# Mutating a nanobody against a Dokdonella repeat protein

The target is a putative repeat protein of the TIGR01451 family from Dokdonella, or possibly one domain of it: MERIDRFRRGATGALLLASLVAARLAAAGTPAALTITIDDARDFARLGGFLDYTVTLANAGGVDATGVVLANAFPPQLDPAYTTWVCLPSGVGATCTESGSGPLEDANLSIPVGNSLTWLVHAPVRVDATGESVDNAVSATWNSTTVNALDSDALVIFREGFDTPYGDGS

The starting binder is a nanobody of 114 residues: QVQLVESGGGLVQAEGSLRLSCLVSGDIPTFSSMGWYRQAPGKQREFVARIKQSGYTYYADSVRGRFTISKDNSKKTLYLQMGSLQPEDTAVYYCRLKGYSDYWGQGTQVTVSS

The two are predicted to dock like this:
Amino acid sequence: MERIDRFRRGATGALLLASLVAARLAAAGTPAALTITIDDARDFARLGGFLDYTVTLANAGGVDATGVVLANAFPPQLDPAYTTWVCLPSGVGATCTESGSGPLEDANLSIPVGNSLTWLVHAPVRVDATGESVDNAVSATWNSTTVNALDSDALVIFREGFDTPYGDGS
Amino acid sequence: QVQLVESGGGLVQAEGSLRLSCLVSGDIPTFSSMGWYRQAPGKQREFVARIKQSGYTYYADSVRGRFTISKDNSKKTLYLQMGSLQPEDTAVYYCRLKGYSDYWGQGTQVTVSS
């Protein structure tokens, strides 16, 4: 858990000092504001199949987050031409682009304290994909601080063995 | 500079139980999952169990129902509870952390006698 210790420069008054003292006392144990996760509830990615990711960006800090940028290092094994997503804010004041296509990205996000944004991403796996795994990484940047998450699925063409007549060893 | 150190291996009789631990230390990178792999003499290393950051778990068919993977984030420790052990489970067991790169421990020996 990272702590953010901010020093305010400039004007100081009794009301400003009381506000800063209260914020510092409340923030003495306040963690970094944002957390991000990505998961698709799967262990494997099949050629020609699809992955459905849930990406969650939550504000567990003590200050409303605005101007947040979401970025996605979109894996080359996924087909951006047929990738779609929707954003589900947790409540009033949490804002995002409602939906989009292609790699997940958005900017100027607003996430009030205790709120979250959830993206549901549908991403087809290319039939010609290569490599050992599909590594999907997302990041969110607020006030020059970046949080990251990674989901990795093993890439499979066909899982079948003589000891598993059903094929896929799910 | 992440480091993985396995412990808890040893000799156990068939039908017995062992609990393996993997302590994670150093600068922990962004990662997707941790898991256990094993290698018996003369065989290729094989997947045993994996736990994703989300908490979802996955098992090889040969161990499903007998082994349980879990983690304790506060202790930075991955566990493998192994029950109903058979001689075929004899192997060196390795802890893996899967990030952008793979990180492996040195392994711990498990020997199951009949």

The site on the target combines strands, including I36 to D39 and N148 to S152, with loop residues such as D40 to D43. It is rich in aspartates, with nonpolar patches at A137, A149 and L150. Residues are numbered sequentially along each chain, without an antibody numbering scheme.

All structures and binding effects here are computed, and none is measured. Each variant is made from the best design so far and compared with it.

## CDR2 and the loop from D40 to D43

The R50N, K52N variant binds the target far worse, probably. In the starting binder's CDR2, R50 forms a salt bridge with target D43. K52 pairs with target D40, D151 and D153 and hydrogen bonds to the backbone of R42 and S152. Asparagine is shorter and neutral, so it likely cannot satisfy this cluster of negative charge. The variant has no reliable modelled position on the target, so its new contacts are unknown.

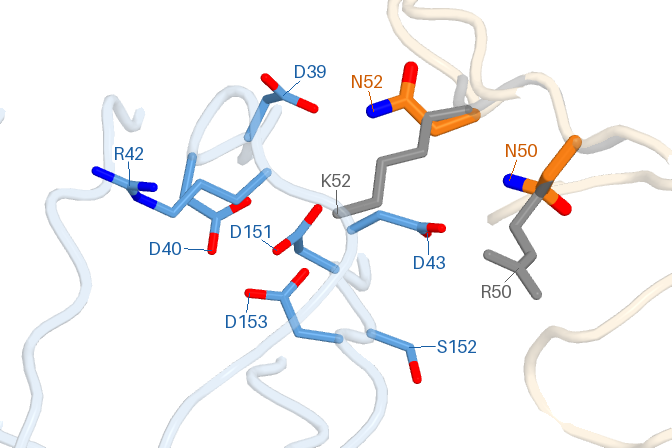
R50N and K52N are laid onto the earlier pose near target D40, D43, D151 and D153, with old side chains gray, new ones orange and target residues blue. Each close-up shows one of several predicted models, with close polar atoms joined by dashes; the text follows the consensus of the predictions, so the two can differ.

What T30S, S32E and K98R produce together is much weaker predicted binding. In CDR1, T30 rests against target N148 and A149, while S32 lies along L150 to S152 and hydrogen bonds to the S152 backbone. In CDR3, K98 pairs with target D135. The variant finds no convincing pose. A glutamate beside target D151 is a plausible cause, since the other two mutations are conservative, but none is tested alone.

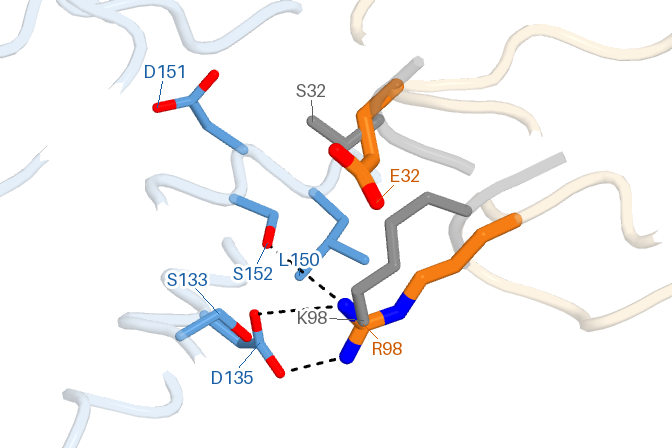
S32E and K98R are shown with target S133, D135 and L150 to S152.

With R50I and Y56L, the binder is expected to bind far less tightly. Isoleucine cannot keep the salt bridge to target D43, and leucine replaces a CDR2 ring that lies against target D39 and A41. No dependable complex emerges, perhaps because purely nonpolar side chains offer nothing to those aspartates.

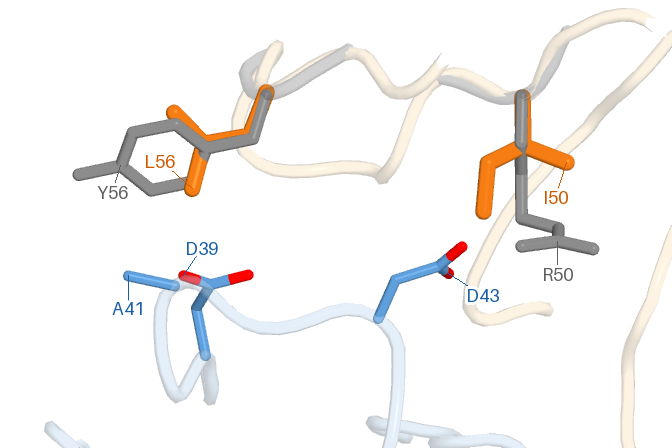
R50I and Y56L are laid onto the earlier pose beside target D39, A41 and D43.

Combining R50H with S54N probably impairs binding severely. Histidine is shorter than arginine and mostly uncharged at neutral pH, making it a poor substitute opposite target D43. S54, also in CDR2, hydrogen bonds to target D39, where asparagine needs more room. Either mutation could explain why the binder no longer settles on the site.

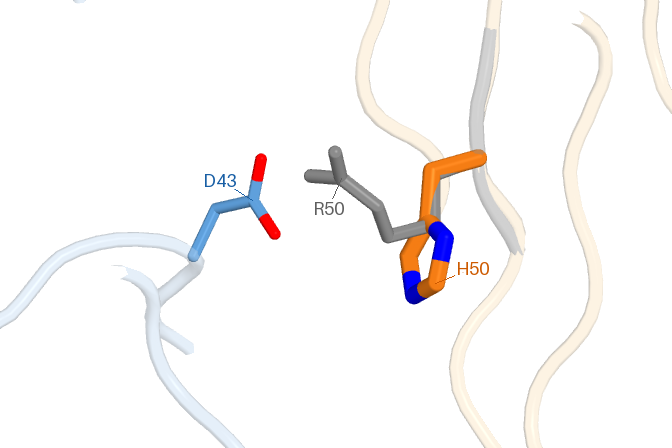
R50H is laid onto the earlier pose next to target D43.

The R50D, K52Y, G99E variant is predicted to bind far worse, and its placement is uncertain. It reverses the charge facing target D43, removes the lysine from the aspartate cluster, and puts an acid in CDR3 where glycine only grazes target L150. Repulsion from the acidic site is a reasonable inference. The starting design remains the best design so far.

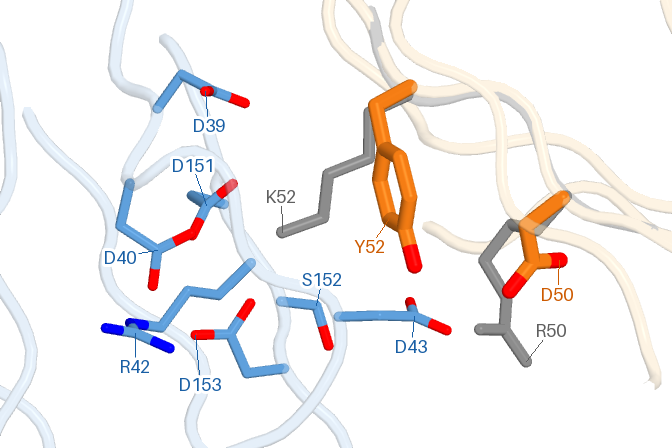
R50D and K52Y are laid onto the earlier pose among target D39, D40, D43, D151 and D153.

## The tyrosines of CDR2 and CDR3

What R50Q, Y56E and Y58R produce is a steep fall in predicted binding. The binder's Y58 lies against target R42 and D43 and hydrogen bonds to the R42 backbone. Arginine there could repel R42, glutamate at 56 could repel target D39, and glutamine at 50 gives up the salt bridge. With no trustworthy pose, these explanations cannot be separated.

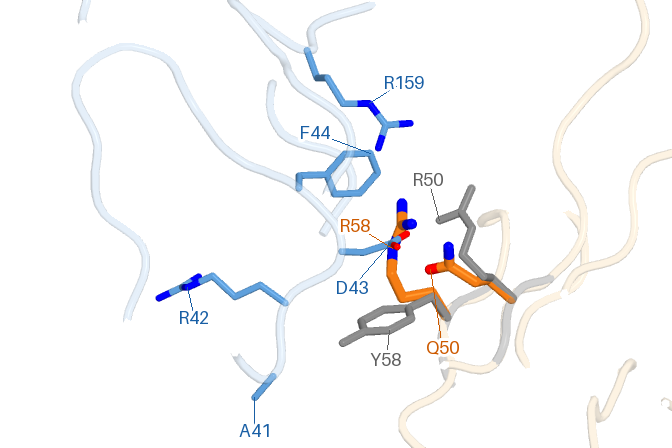
R50Q and Y58R are laid onto the earlier pose near target A41, R42, D43 and F44.

With S32R, R50P and Y100K, the binder is expected to bind much less tightly. Arginine brings bulk to the close contact at position 32, proline removes the charge at 50 and may distort the backbone, and lysine replaces a CDR3 ring that covers target A137 and L150. No clear pose results. Adding positive charge elsewhere does not appear to make up for these changes.

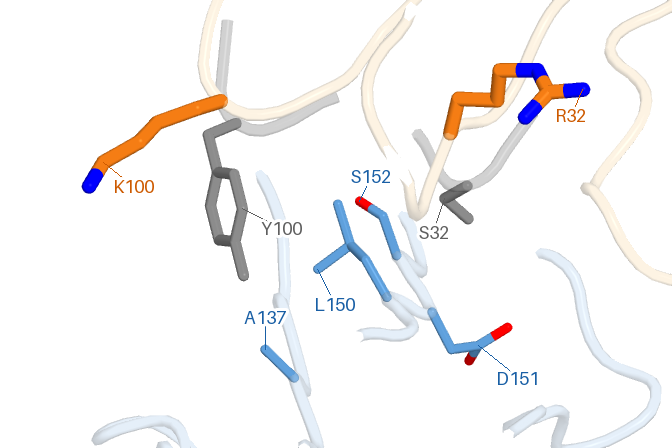
S32R and Y100K are laid onto the earlier pose beside target A137 and L150 to S152.

Pairing Y58D with K98M probably weakens binding greatly. Methionine keeps roughly the length of lysine but cannot form its salt bridge to target D135, while aspartate at 58 brings a like charge toward target D43. Both seem unfavorable on an acidic surface, though the complex is too uncertain to confirm either effect.

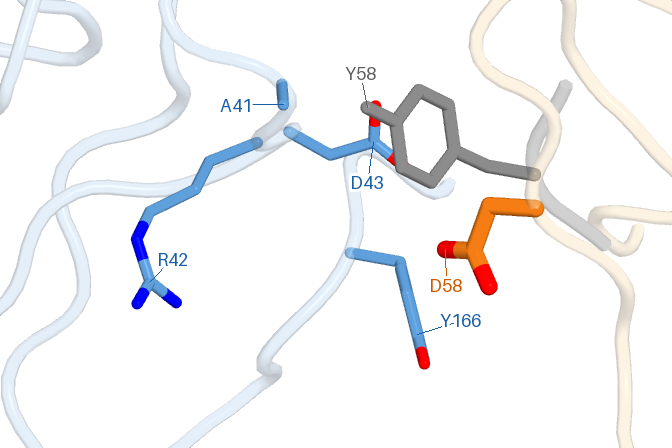
Y58D is shown with target A41, R42, D43 and Y166.

The T30I, Y56S, Y58G variant binds the target better, probably. I30 keeps threonine's contacts with target N148 and A149 and also reaches L150, a good nonpolar match. S56 trades the ring's packing for a hydrogen bond to target D39. G58 gives up the contacts with R42 and D43 and only brushes target Y166 and G167.

The binder also shifts. Its K52 gains a salt bridge to target D39 and loses the one to D153, and its Y100 comes against D135. K98 loses its salt bridge, and R50 no longer nestles against D43, although their charges still pair. No single mutation can take the credit, but the two CDR2 tyrosines appear dispensable in this combination. All three mutations are carried forward.

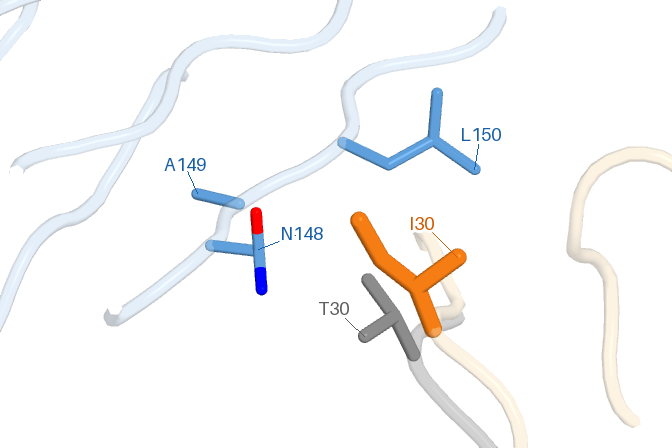
T30I is shown with target N148, A149 and L150.

## Positions 32 and 100, around target L150

What S32A produces, where the target is concerned, is tighter predicted binding. By this stage S32 shows no steady hydrogen bond, and alanine touches the same target residues, L150 to S152, with a shift in pose. The contacts alone do not explain the gain. One possibility is that alanine fits the close space without burying an unpaired hydroxyl. A32 joins the best design so far.

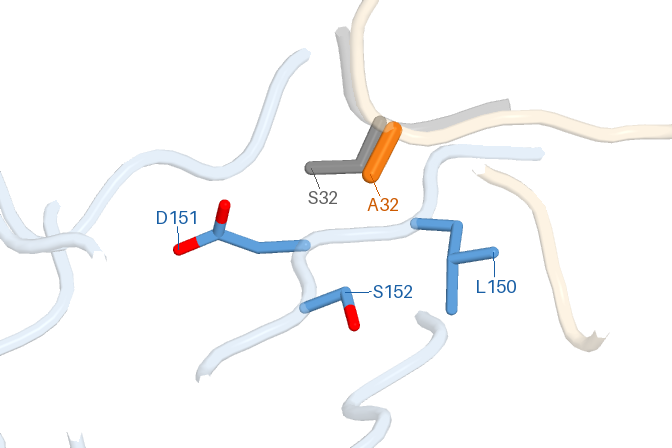
S32A is shown against target L150, D151 and S152.

With Y100R, the binder is expected to bind far less tightly. Tyrosine lies against target D135 and L150, whereas arginine makes only glancing contact with A137 and L150 and forms no salt bridge to D135. The pose moves, separating the binder's I30 from L150 and breaking the hydrogen bond from S56 to target D39. This single mutation suggests that the ring's packing is worth more here than a positive charge.

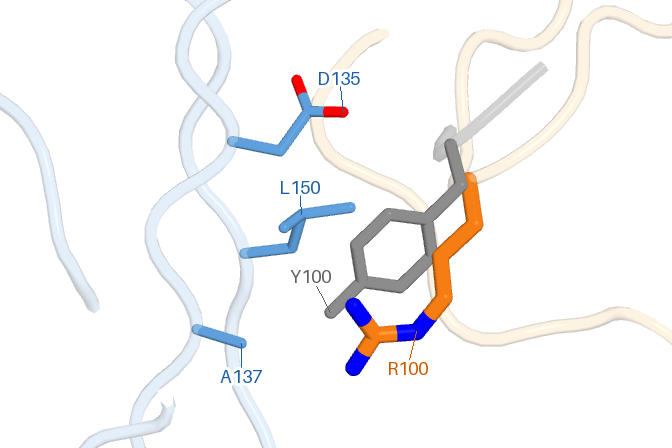
Y100R is shown with target D135, A137 and L150.

The combination of A32Y, S54T and Y100F probably impairs binding sharply, and it leaves no credible pose. Tyrosine at 32 may be too large to fit against target L150 to S152. Threonine adds a methyl group beside target D39, and phenylalanine keeps the ring at 100 but drops its hydroxyl. Crowding at 32 seems likeliest, so this says little about phenylalanine alone.

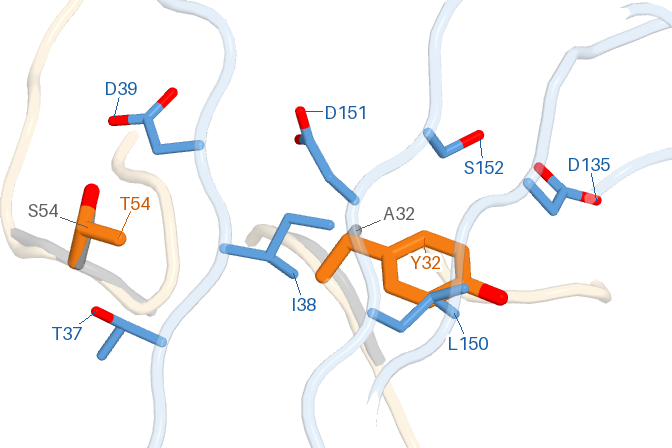
A32Y and S54T are laid onto the earlier pose near target T37 to D39 and L150 to S152.

The S56D, Y100A variant is predicted to bind far worse. Aspartate replaces a hydrogen bond donor to target D39 with a like charge, and alanine removes the ring over target D135 and L150. The binder cannot be placed with confidence, which fits repulsion, lost packing or both. The design with S32A remains the best design so far.

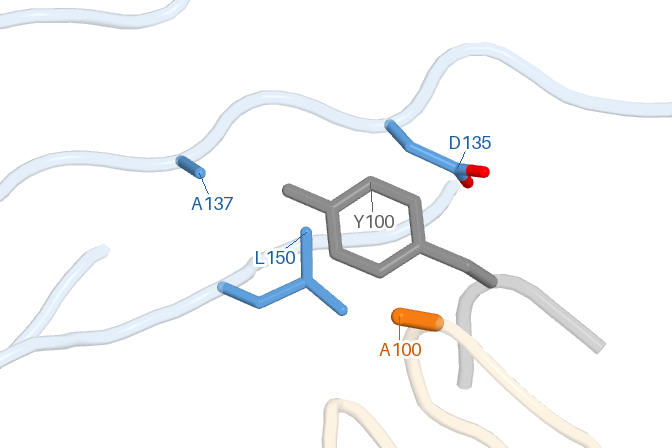
Y100A is shown with target D135, A137 and L150.

## CDR1 and the neighboring loops

What F31L and T57I produce together is stronger predicted binding. Their own contacts do not explain it: in CDR1, L31 skims target L150 just as phenylalanine does, and CDR2 position 57 has no lasting contact before or after. The pose shifts, however, and the binder's Q53 now hydrogen bonds to the backbone of target I36 and rests against T37 and A149, while S56 loses its bond to D39. The mutations may act indirectly by adjusting how the loops sit. Both are kept.

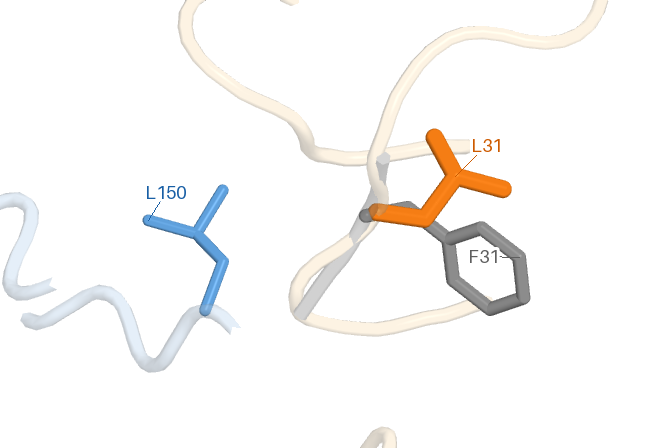
F31L is shown near target L150.

With A32H, S54N and K98F, the binder is expected to bind much less tightly. In the best design so far, K98 again pairs with target D135 and also hydrogen bonds to S133, and phenylalanine can do neither. Histidine may crowd target L150 to S152, and asparagine may disturb the fit of position 54 against T37 and D39. No stable placement is found to tell these effects apart.

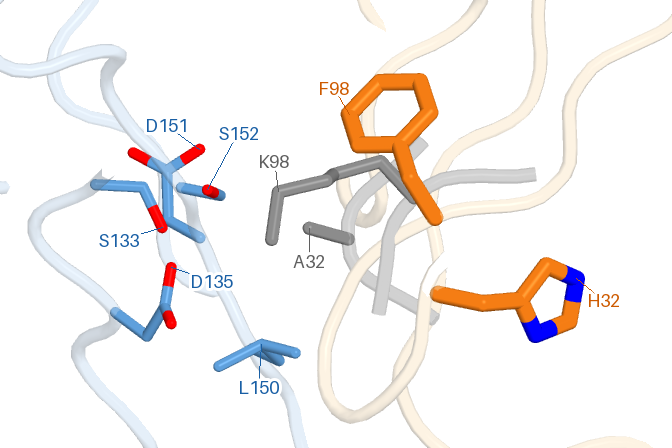
A32H and K98F are laid onto the earlier pose near target S133, D135 and L150 to S152.

## What this target wants

The best design overall carries T30I, F31L, S32A, Y56S, T57I and Y58G. It is predicted to bind far better than the start, with a confidently modelled interface: QVQLVESGGGLVQAEGSLRLSCLVSGDIPILASMGWYRQAPGKQREFVARIKQSGSIGYADSVRGRFTISKDNSKKTLYLQMGSLQPEDTAVYYCRLKGYSDYWGQGTQVTVSS

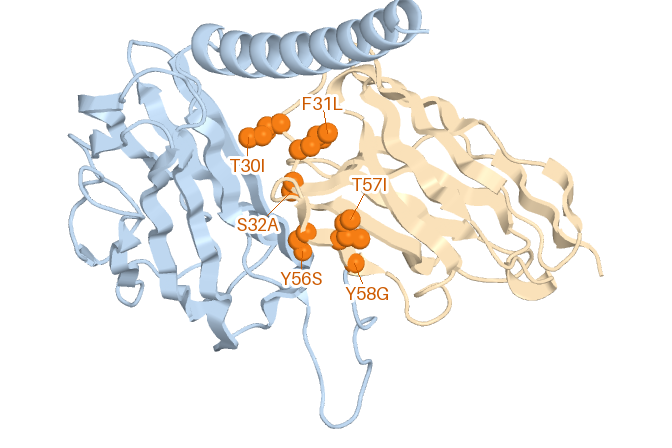
The whole final complex is shown with the target pale blue, the binder pale orange and the side chains that differ from the start as orange spheres.

The predictions favor long, positive side chains placed opposite the target's aspartates: R50 for D43, K52 for D39, D40 and D151, and K98 for D135. Every variant that replaces one of these fares far worse, even the one with K98R, though always in company with other mutations.

Around target L150, they favor nonpolar contact and a close fit, with isoleucine at binder position 30, alanine at 32 and tyrosine at 100. The evidence is most direct at 32 and 100, where single mutations are tested. Beside target I36 to D39, the binder's Q53 and S54 supply hydrogen bonds, and small residues are accepted at 56 and 58. L31 and I57 appear to help as a pair, from the margins. Framework residue F47 rests against target Y166 and D168, and the binder's D102 lies near the like-charged target E132, but neither position is tested.

The predictions argue against giving up the salt bridges, adding acids near the target's aspartates, putting a bulky residue at 32, or trading the ring at 100 for a positive charge.